User: The target is a Gnk2-homologous domain-containing protein from Vigna.

Target sequence: MEPLPPLLSVAKLYREARKLNFCTFNKMLKLELLVLITLIWWSSDNIHAYGAVENMQTNLLSKGCSAYNASNLGSFFANINETFAGLRAQISSDKNKHFAIEDKARGEVITYAMFQCRNYLSKTECLSCFDTATSEIHNCSAANGARITYDSCFLRFL

Starting minibinder: SLREALARAERLVAEYEANPDLEVPPEDDPDFQGWSAAERRRWAAADRLMHRLREEGASRRPIKVLLAYEQLEWLREHGDPEEADEALDEMEE

Here is the predicted structure of the unmutated complex.
């Protein structure tokens, strides 16, 4: 018998706990409280009822940072943000696209980015995953590239 | 063709993975928590290859092929097999 409520919610909380290894202390405290409250409330048998994600939740699977640093952080990341805007425009277009690749040049700086979401996502869900990914991928300090993956989408820049 | 370019990209990444001088992020690196040793090595290989291509002033296409390669690997690992095939067909336009 499975003692916890929807496995998806519990699995999401466990993945949030893994994220704490990348961000530290304040987020760890919030995540631990959520896990504890959920476990206490649901100790009566609803954990592990479901395998796959049913509600298109964006669960972080991994994040990797480049070992190499950008030489001009301001210019590099300004260009990266323009590249991300180009990706978003492609996904927002009338095409039913689930991926986009973009590159931008600013002087001698060329930046690249690529995004893919699962093909069963609606455009709205795909854009939601994109916005989550872009908000979280910048935690790599001065690295000139990063990759972040979720169960529903993938974002990469360099 | 794109399929040939992707096969070359895969071979180049494998060549970098096999290089004993490759600096792989250690398992306790906070930026790579939850990654397997193989995943960290594959990332390090691709990262170094892209860095070298950028430093050499390569055209944009080899880097974009490597990005497509990483995208297809993600789809094969986490998506349905048909998603990777559809993505490849869309790229071959």
């Amino acid at each position: 018998m499975e003692p916890l409520p929807p496995l998806l919610s519990v699995a999401k909380l466990y993945r949030e706990a893994r994220k704490l290894n990348f961000c530290t202390f304040n987020k760890m405290l919030k995540l631990e409280l959520l896990v504890l409250i959920t476990l206490i409330w649901w100790s009566s048998d609803n954990i592990h009822a479901y395998g796959a994600v049913e509600n298109m939740q964006t669960n972080l699977l991994s994040k990797g940072c480049s070992a190499y640093n950008a030489s001009n952080l301001g210019s590099f990341f300004a260009n990266i943000n323009e590249t991300f805007a180009g990706l978003r425009a492609q996904i927002s277009s009338d095409k039913n696209k689930h991926f986009a690749i973009e590159d931008k040049a600013r002087g001698e700086v060329i930046t690249y980015a690529m995004f893919q979401c699962r093909n069963y996502l609606s455009k709205t869900e795909c854009l939601s995953c994109f916005d989550t990914a872009t908000s979280e991928i910048h935690n790599c300090s001065a690295a000139n590239g990063a990759r972040i993956t979720y169960d529903s989408c993938f974002l990469r820049f360099l | 063709s794109l399929r040939e370019a992707l096969a070359r990209a895969e071979r180049l990444v494998a060549e970098y993975e096999a290089n004993p001088d490759l600096e792989v992020p250690p398992e306790d690196d906070p930026d790579f928590q939850g990654w397997s040793a193989a995943e960290r090595r594959r990332w390090a290989a691709a990262d170094r290859l892209m860095h070298r291509l950028r430093e050499e002033g390569a055209s944009r296409r080899p880097i974009k092929v490597l990005l497509a390669y990483e995208q297809l690997e993600w789809l094969r690992e986490h998506g349905d097999p048909e998603e990777a095939d559809e993505a490849l067909d869309e790229m071959e336009e």

Expert: All structures and outcomes here are computed predictions, with no assay behind them.

User: What does K64F/E70L do in the first trial?

Expert: In binder helix 3, Lys64 forms a salt bridge with target Asp103 and lies against Ile101 and Tyr112, while Glu70 pairs with target Arg156. The change is predicted to be strongly deleterious. Phe64 and Leu70 touch the same partners, but both salt bridges vanish and the binder shifts. Nonpolar contact probably cannot replace charge pairing at one or both sites.

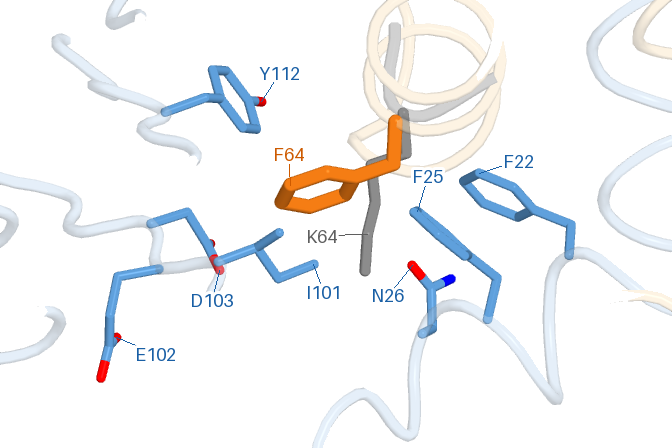
K64F near target Ile101, Asp103 and Tyr112, with the old binder laid onto the new pose, the old side chain gray, the new one orange and target residues blue. Here and below, any dashes link polar atoms that lie close in one sampled model; only those that persist from model to model count as bonds in the text.

User: How about L75F/D80E?

Expert: Binder Leu75, in helix 3, rests on target Gln116, and loop residue Asp80 only grazes target Arg118. The prediction is neutral, so the starting design remains the current lead. Both replacements keep those contacts, though binder His78 loses a backbone hydrogen bond to Arg118. The extra bulk seems to find nothing more to grip.

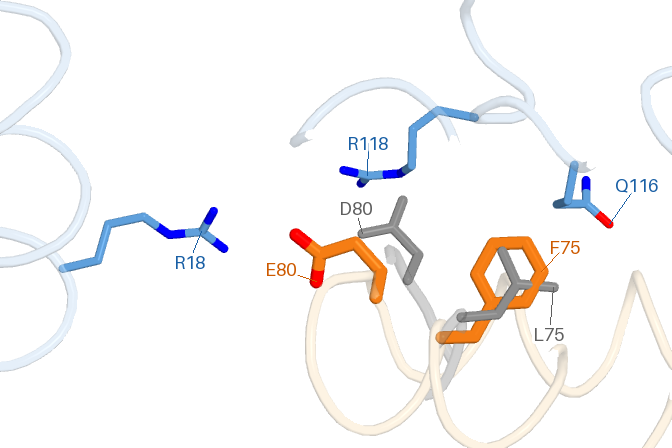
L75F/D80E beside target Gln116 and Arg118.

User: And H51V/E70Q?

Expert: His51, in binder helix 2, leans on target Tyr68, and Glu70 pairs with target Arg156. This is predicted to be highly deleterious. Val51 has no steady contact, Gln70 offers Arg156 only a hydrogen bond, and the binder shifts, losing some loop contacts. A second setback on neutralizing position 70 suggests its charge matters, although losing His51 could contribute.

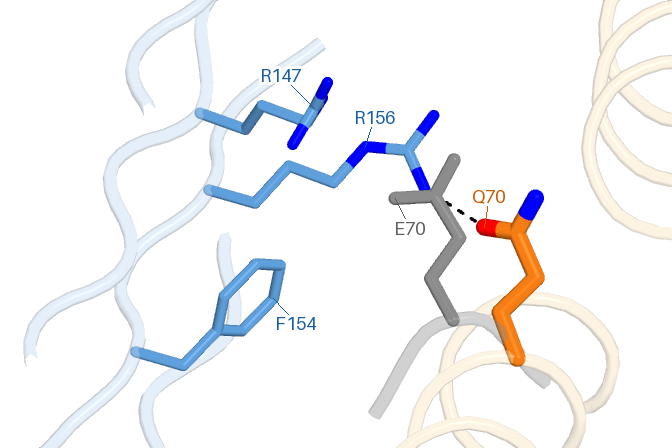
E70Q with target Arg147, Phe154 and Arg156.

User: What happens with G34S/R60L?

Expert: Binder loop residue Gly34 has no steady partner. Arg60, in helix 3, forms a salt bridge with target Asp103 and touches Ile110 and Tyr112. A large deleterious effect is predicted. Ser34 gains a hydrogen bond to the backbone of target Leu61, but Leu60 retains only Tyr112. The lost charge pair is a plausible cause, though it is not isolated.

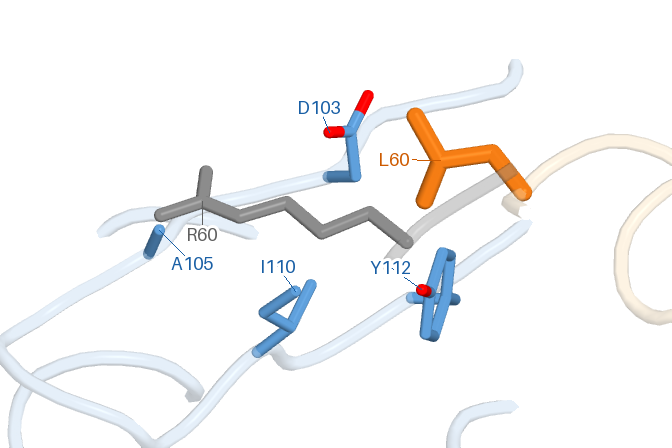
R60L near target Asp103, Ile110 and Tyr112.

User: What about R60I/L67M?

Expert: Arg60 again has its salt bridge to target Asp103, while binder Leu67 sits among target Ile101, Met114, Arg156 and Leu158. The pair is predicted to be deleterious. Ile60 touches all of the arginine's partners without pairing charges, and Met67 trades Ile101 for Tyr112 and Ala113. With packing largely preserved, the missing positive charge is again a suspect.

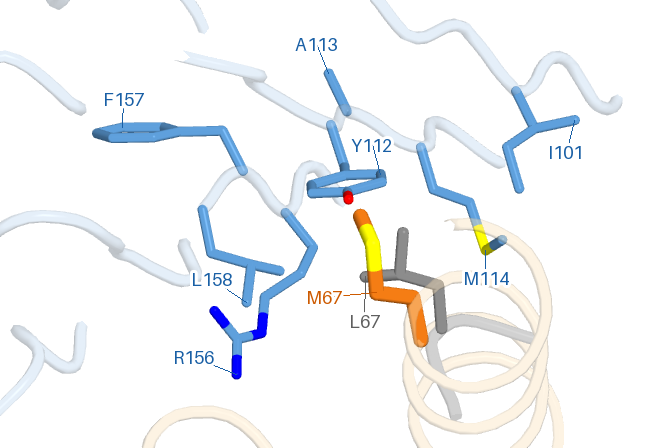
L67M among target Ile101, Tyr112, Ala113, Met114, Arg156 and Leu158.

User: How does L75Q/E83D fare?

Expert: Binder Leu75 contacts target Gln116. Glu83, in helix 4, forms a salt bridge with target Arg118 and a hydrogen bond to the Asn119 backbone. The predicted effect is neutral, and the current lead stays. Gln75 hydrogen-bonds to Gln116, while the shorter Asp83 lets go of Arg118 but bonds to Asn119. That salt bridge appears dispensable, or the new bonds offset it.

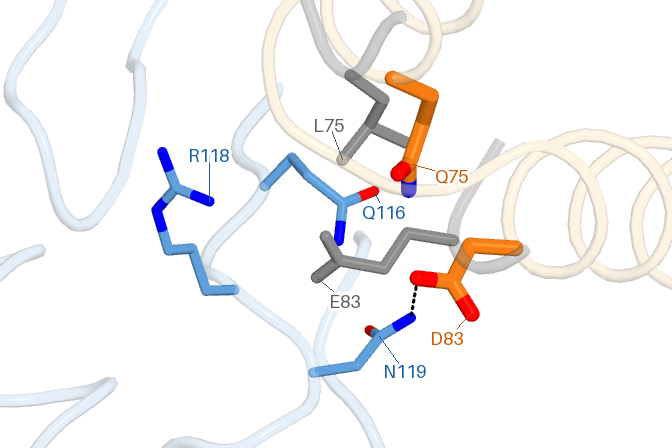
L75Q/E83D with target Gln116, Arg118 and Asn119.

User: What follows from R54E/Q71E?

Expert: Arg54, in binder helix 2, touches target Leu158 and hydrogen-bonds to its backbone. Gln71, in helix 3, contacts target Phe99 and Met114 and hydrogen-bonds to Gln116. The change is predicted to be severely deleterious. No reliable pose emerges, so there are no new contacts to interpret. Glutamate cannot donate a hydrogen bond as arginine does, which may matter at 54.

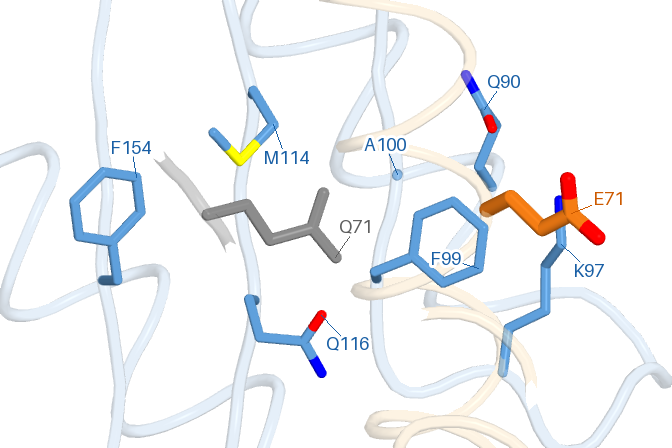
Q71E near target Phe99, Met114 and Gln116, with the variant laid onto the earlier design's pose.

User: And W35F/E73Q?

Expert: Binder loop residue Trp35 covers target Ser62, Lys63, Gly64 and Arg147, with a hydrogen bond to the Lys63 backbone. Glu73, in helix 3, has no steady partner. This is predicted to be beneficial and becomes the current lead. Phe35 keeps the packing without the hydrogen bond, and Gln73 still makes no lasting contact. The contacts do not explain the gain, and neither change can be credited alone.

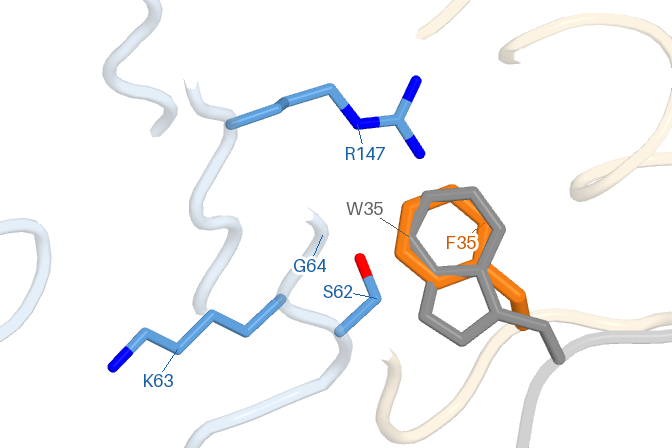
W35F against target Ser62, Lys63, Gly64 and Arg147.

User: On that design, what does K64F/Q71D do?

Expert: Binder Lys64 pairs with target Asp103 beside Ile101 and Tyr112, and Gln71 touches target Met114 and bonds to Gln116. The prediction is strongly deleterious. The binder's placement is too uncertain to read contacts. Both trials containing K64F have fared badly, which points toward the lysine without clearing Asp71.

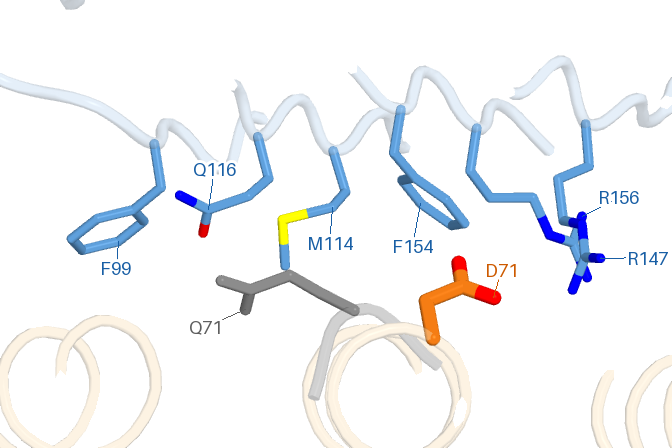
Q71D near target Met114, Gln116 and Phe154, with the variant laid onto the earlier design's pose.

User: How about R60N/E83D?

Expert: Binder Arg60 and Glu83 form salt bridges with target Asp103 and Arg118, respectively. Together the changes are predicted to be deleterious. Asn60 hydrogen-bonds to target Asp103 and Tyr112, and Asp83 to Asn119, but neither bridge survives. Since E83D was tolerated earlier, Arg60 is the likelier loss, and neutral hydrogen bonds seem an incomplete substitute.

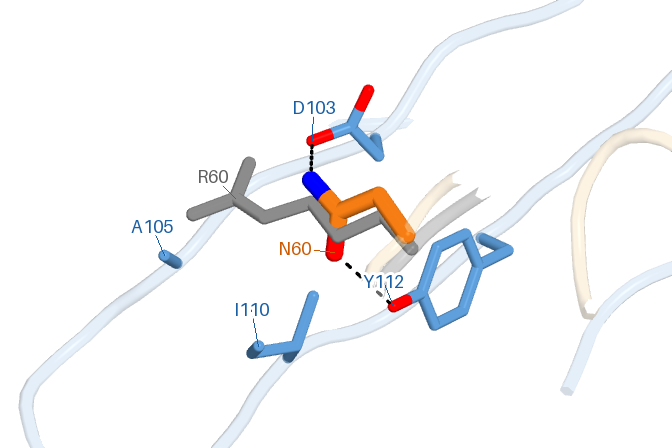
R60N with target Asp103, Ile110 and Tyr112.

User: What happens with A68R/Q71D?

Expert: Ala68, in binder helix 3, has no steady target contact, while Gln71 meets target Met114 and Gln116. The outcome is predicted to be highly deleterious. Again no dependable pose is found. A long, charged arginine might crowd this face or repel nearby target lysines, but its effect cannot be separated from that of Asp71.

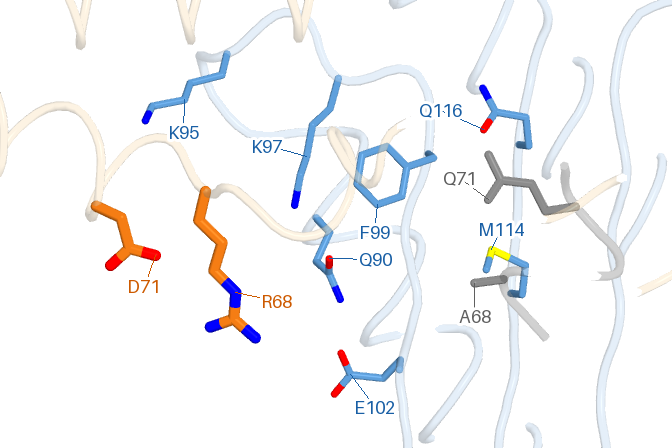
A68R/Q71D near target Lys95, Lys97, Phe99, Met114 and Gln116, with the variant laid onto the earlier design's pose.

User: And Q71L/M91Q?

Expert: Binder Gln71 touches target Met114 and hydrogen-bonds to Gln116, and Met91, in helix 4, lies on target Phe99. This one is predicted to be neutral, leaving the current lead in place. Leu71 contacts target Phe99, Met114, Gln116 and Phe154, while Gln91 stays on Phe99. Broader nonpolar packing may make up for the lost hydrogen bond.

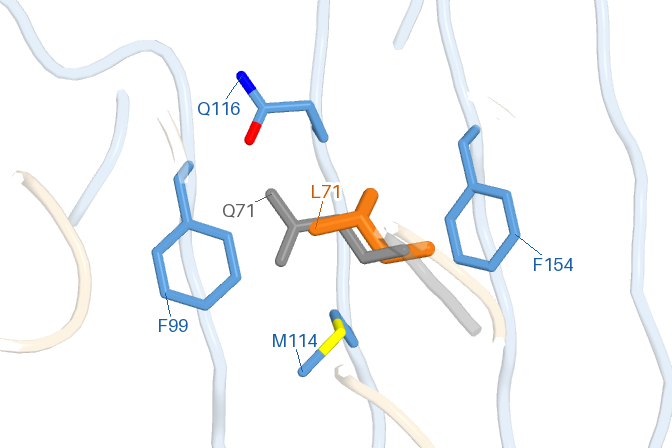
Q71L among target Phe99, Met114, Gln116 and Phe154.

User: What does K64D/D80M do?

Expert: Binder Lys64 contacts target Ile101, Asp103 and Tyr112, whereas Asp80 merely brushes target Arg118. A large deleterious effect is predicted. Met80 settles against Arg118, but Asp64 keeps only a faint touch on Tyr112. It probably lacks the lysine's reach and repels Asp103, consistent with the other trials that removed this positive charge.

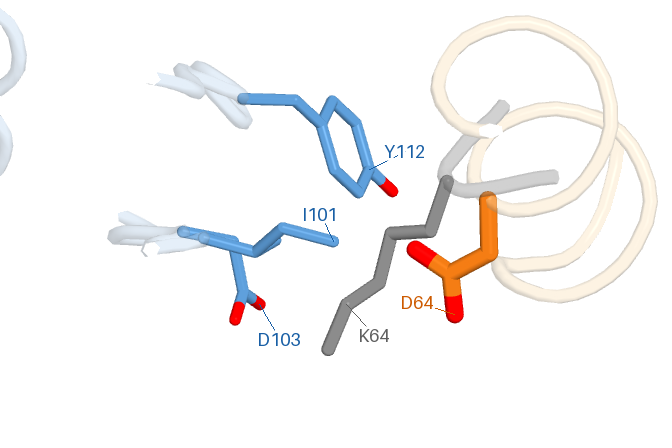
K64D near target Ile101, Asp103 and Tyr112.

User: How does E70D/Q71D fare?

Expert: Binder Glu70 pairs with target Arg156, and Gln71 touches target Met114 and bonds to Gln116. The change is predicted to be beneficial and is carried forward as the current lead. Asp70 forms salt bridges with both target Arg147 and Arg156 and touches Phe154. Asp71 rests on Met114, Gln116 and Phe154 without the hydrogen bond. The shorter acid at 70 may fit better between the arginines, though the pair shares the credit. Asp71 is acceptable here, so its earlier setbacks probably depended on the accompanying changes.

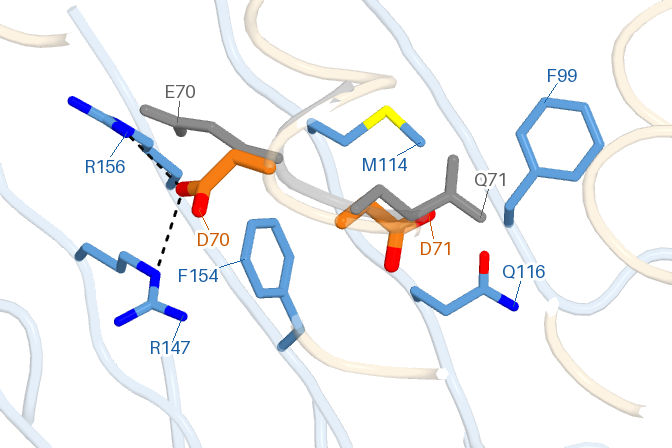
E70D/Q71D with target Met114, Gln116, Arg147, Phe154 and Arg156.

User: What about L75A/E83F?

Expert: Binder Leu75 rests on target Gln116, and Glu83 engages target Arg118 and Asn119. These changes are predicted to be strongly deleterious. Ala75 loses steady contact, while Phe83 leaves Asn119 to lie along target Gln116, Cys117 and Arg118. Earlier replacements kept a sizeable side chain at 75 and an acid at 83, so giving up either could be responsible.

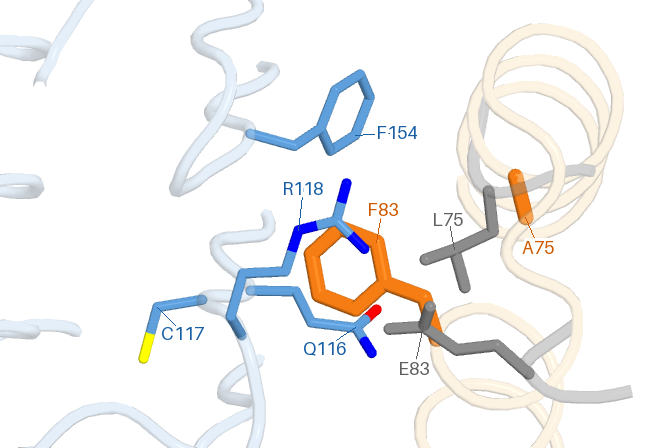
L75A/E83F near target Gln116, Cys117 and Arg118, with the old binder laid onto the new pose.

User: And W43N/A87N?

Expert: Trp43, in binder helix 2, spans target Gly64, Cys65, Ala146, Arg147 and Arg156. Ala87, in helix 4, hardly reaches target Gln116. The prediction is deleterious. Asn87 gains contact with target Phe99 and a hydrogen bond to Gln116, but Asn43 keeps only Arg147, and binder Asp47 loses target Ser66. Removing the broad aromatic ring likely outweighs the gains.

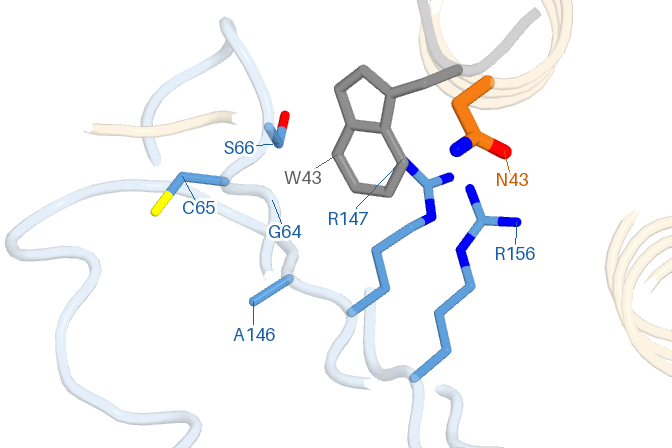
W43N near target Gly64, Cys65, Ala146, Arg147 and Arg156.

User: Which design is best overall?

Expert: The one carrying W35F/E70D/Q71D/E73Q, which is predicted to be far better than the start, with a confidently modelled interface.

Final sequence: SLREALARAERLVAEYEANPDLEVPPEDDPDFQGFSAAERRRWAAADRLMHRLREEGASRRPIKVLLAYDDLQWLREHGDPEEADEALDEMEE

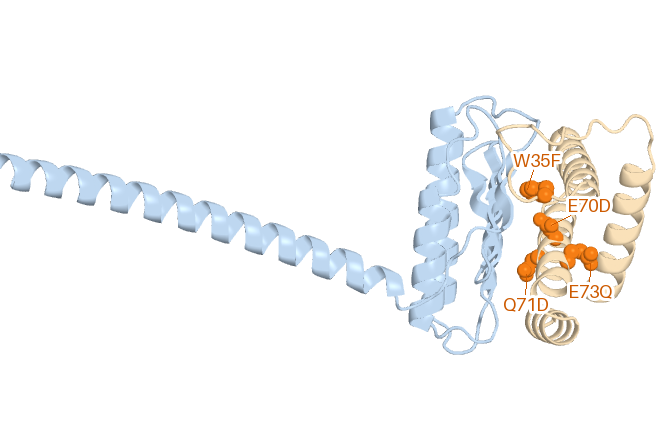
The whole final complex, with the target pale blue, the binder pale orange and side chains that differ from the start as orange spheres.

User: What does this target want from a binder?

Expert: The predictions favor a helix laid across the target's strands with complementary charges: long, positive side chains at binder 60 and 64 for target Asp103, and an acid at 70 for Arg156. Aspartate there, tested alongside Asp71, also reaches Arg147. Between them, binder Ile63 and Leu67 supply nonpolar packing around target Tyr112, Met114 and Leu158. Binder Trp74 covers target Phe154 and its neighbors, though it and Ile63 were never varied.

The favored design also has aromatic rings at binder 35 and 43 near target Gly64, with phenylalanine sufficient at 35, and keeps His51 on target Tyr68 and Arg54 at the Leu158 backbone. Binder 71 accepts glutamine, leucine or, beside Asp70, aspartate. Position 75 tolerates leucine, phenylalanine or glutamine, and 83 either acid.

The predictions argue against removing the charges at 60, 64 or 70, reversing those at 54 or 64, shrinking Trp43, or combining a small residue at 75 with an aromatic one at 83. Since every trial paired two changes, these preferences for individual positions remain inferences.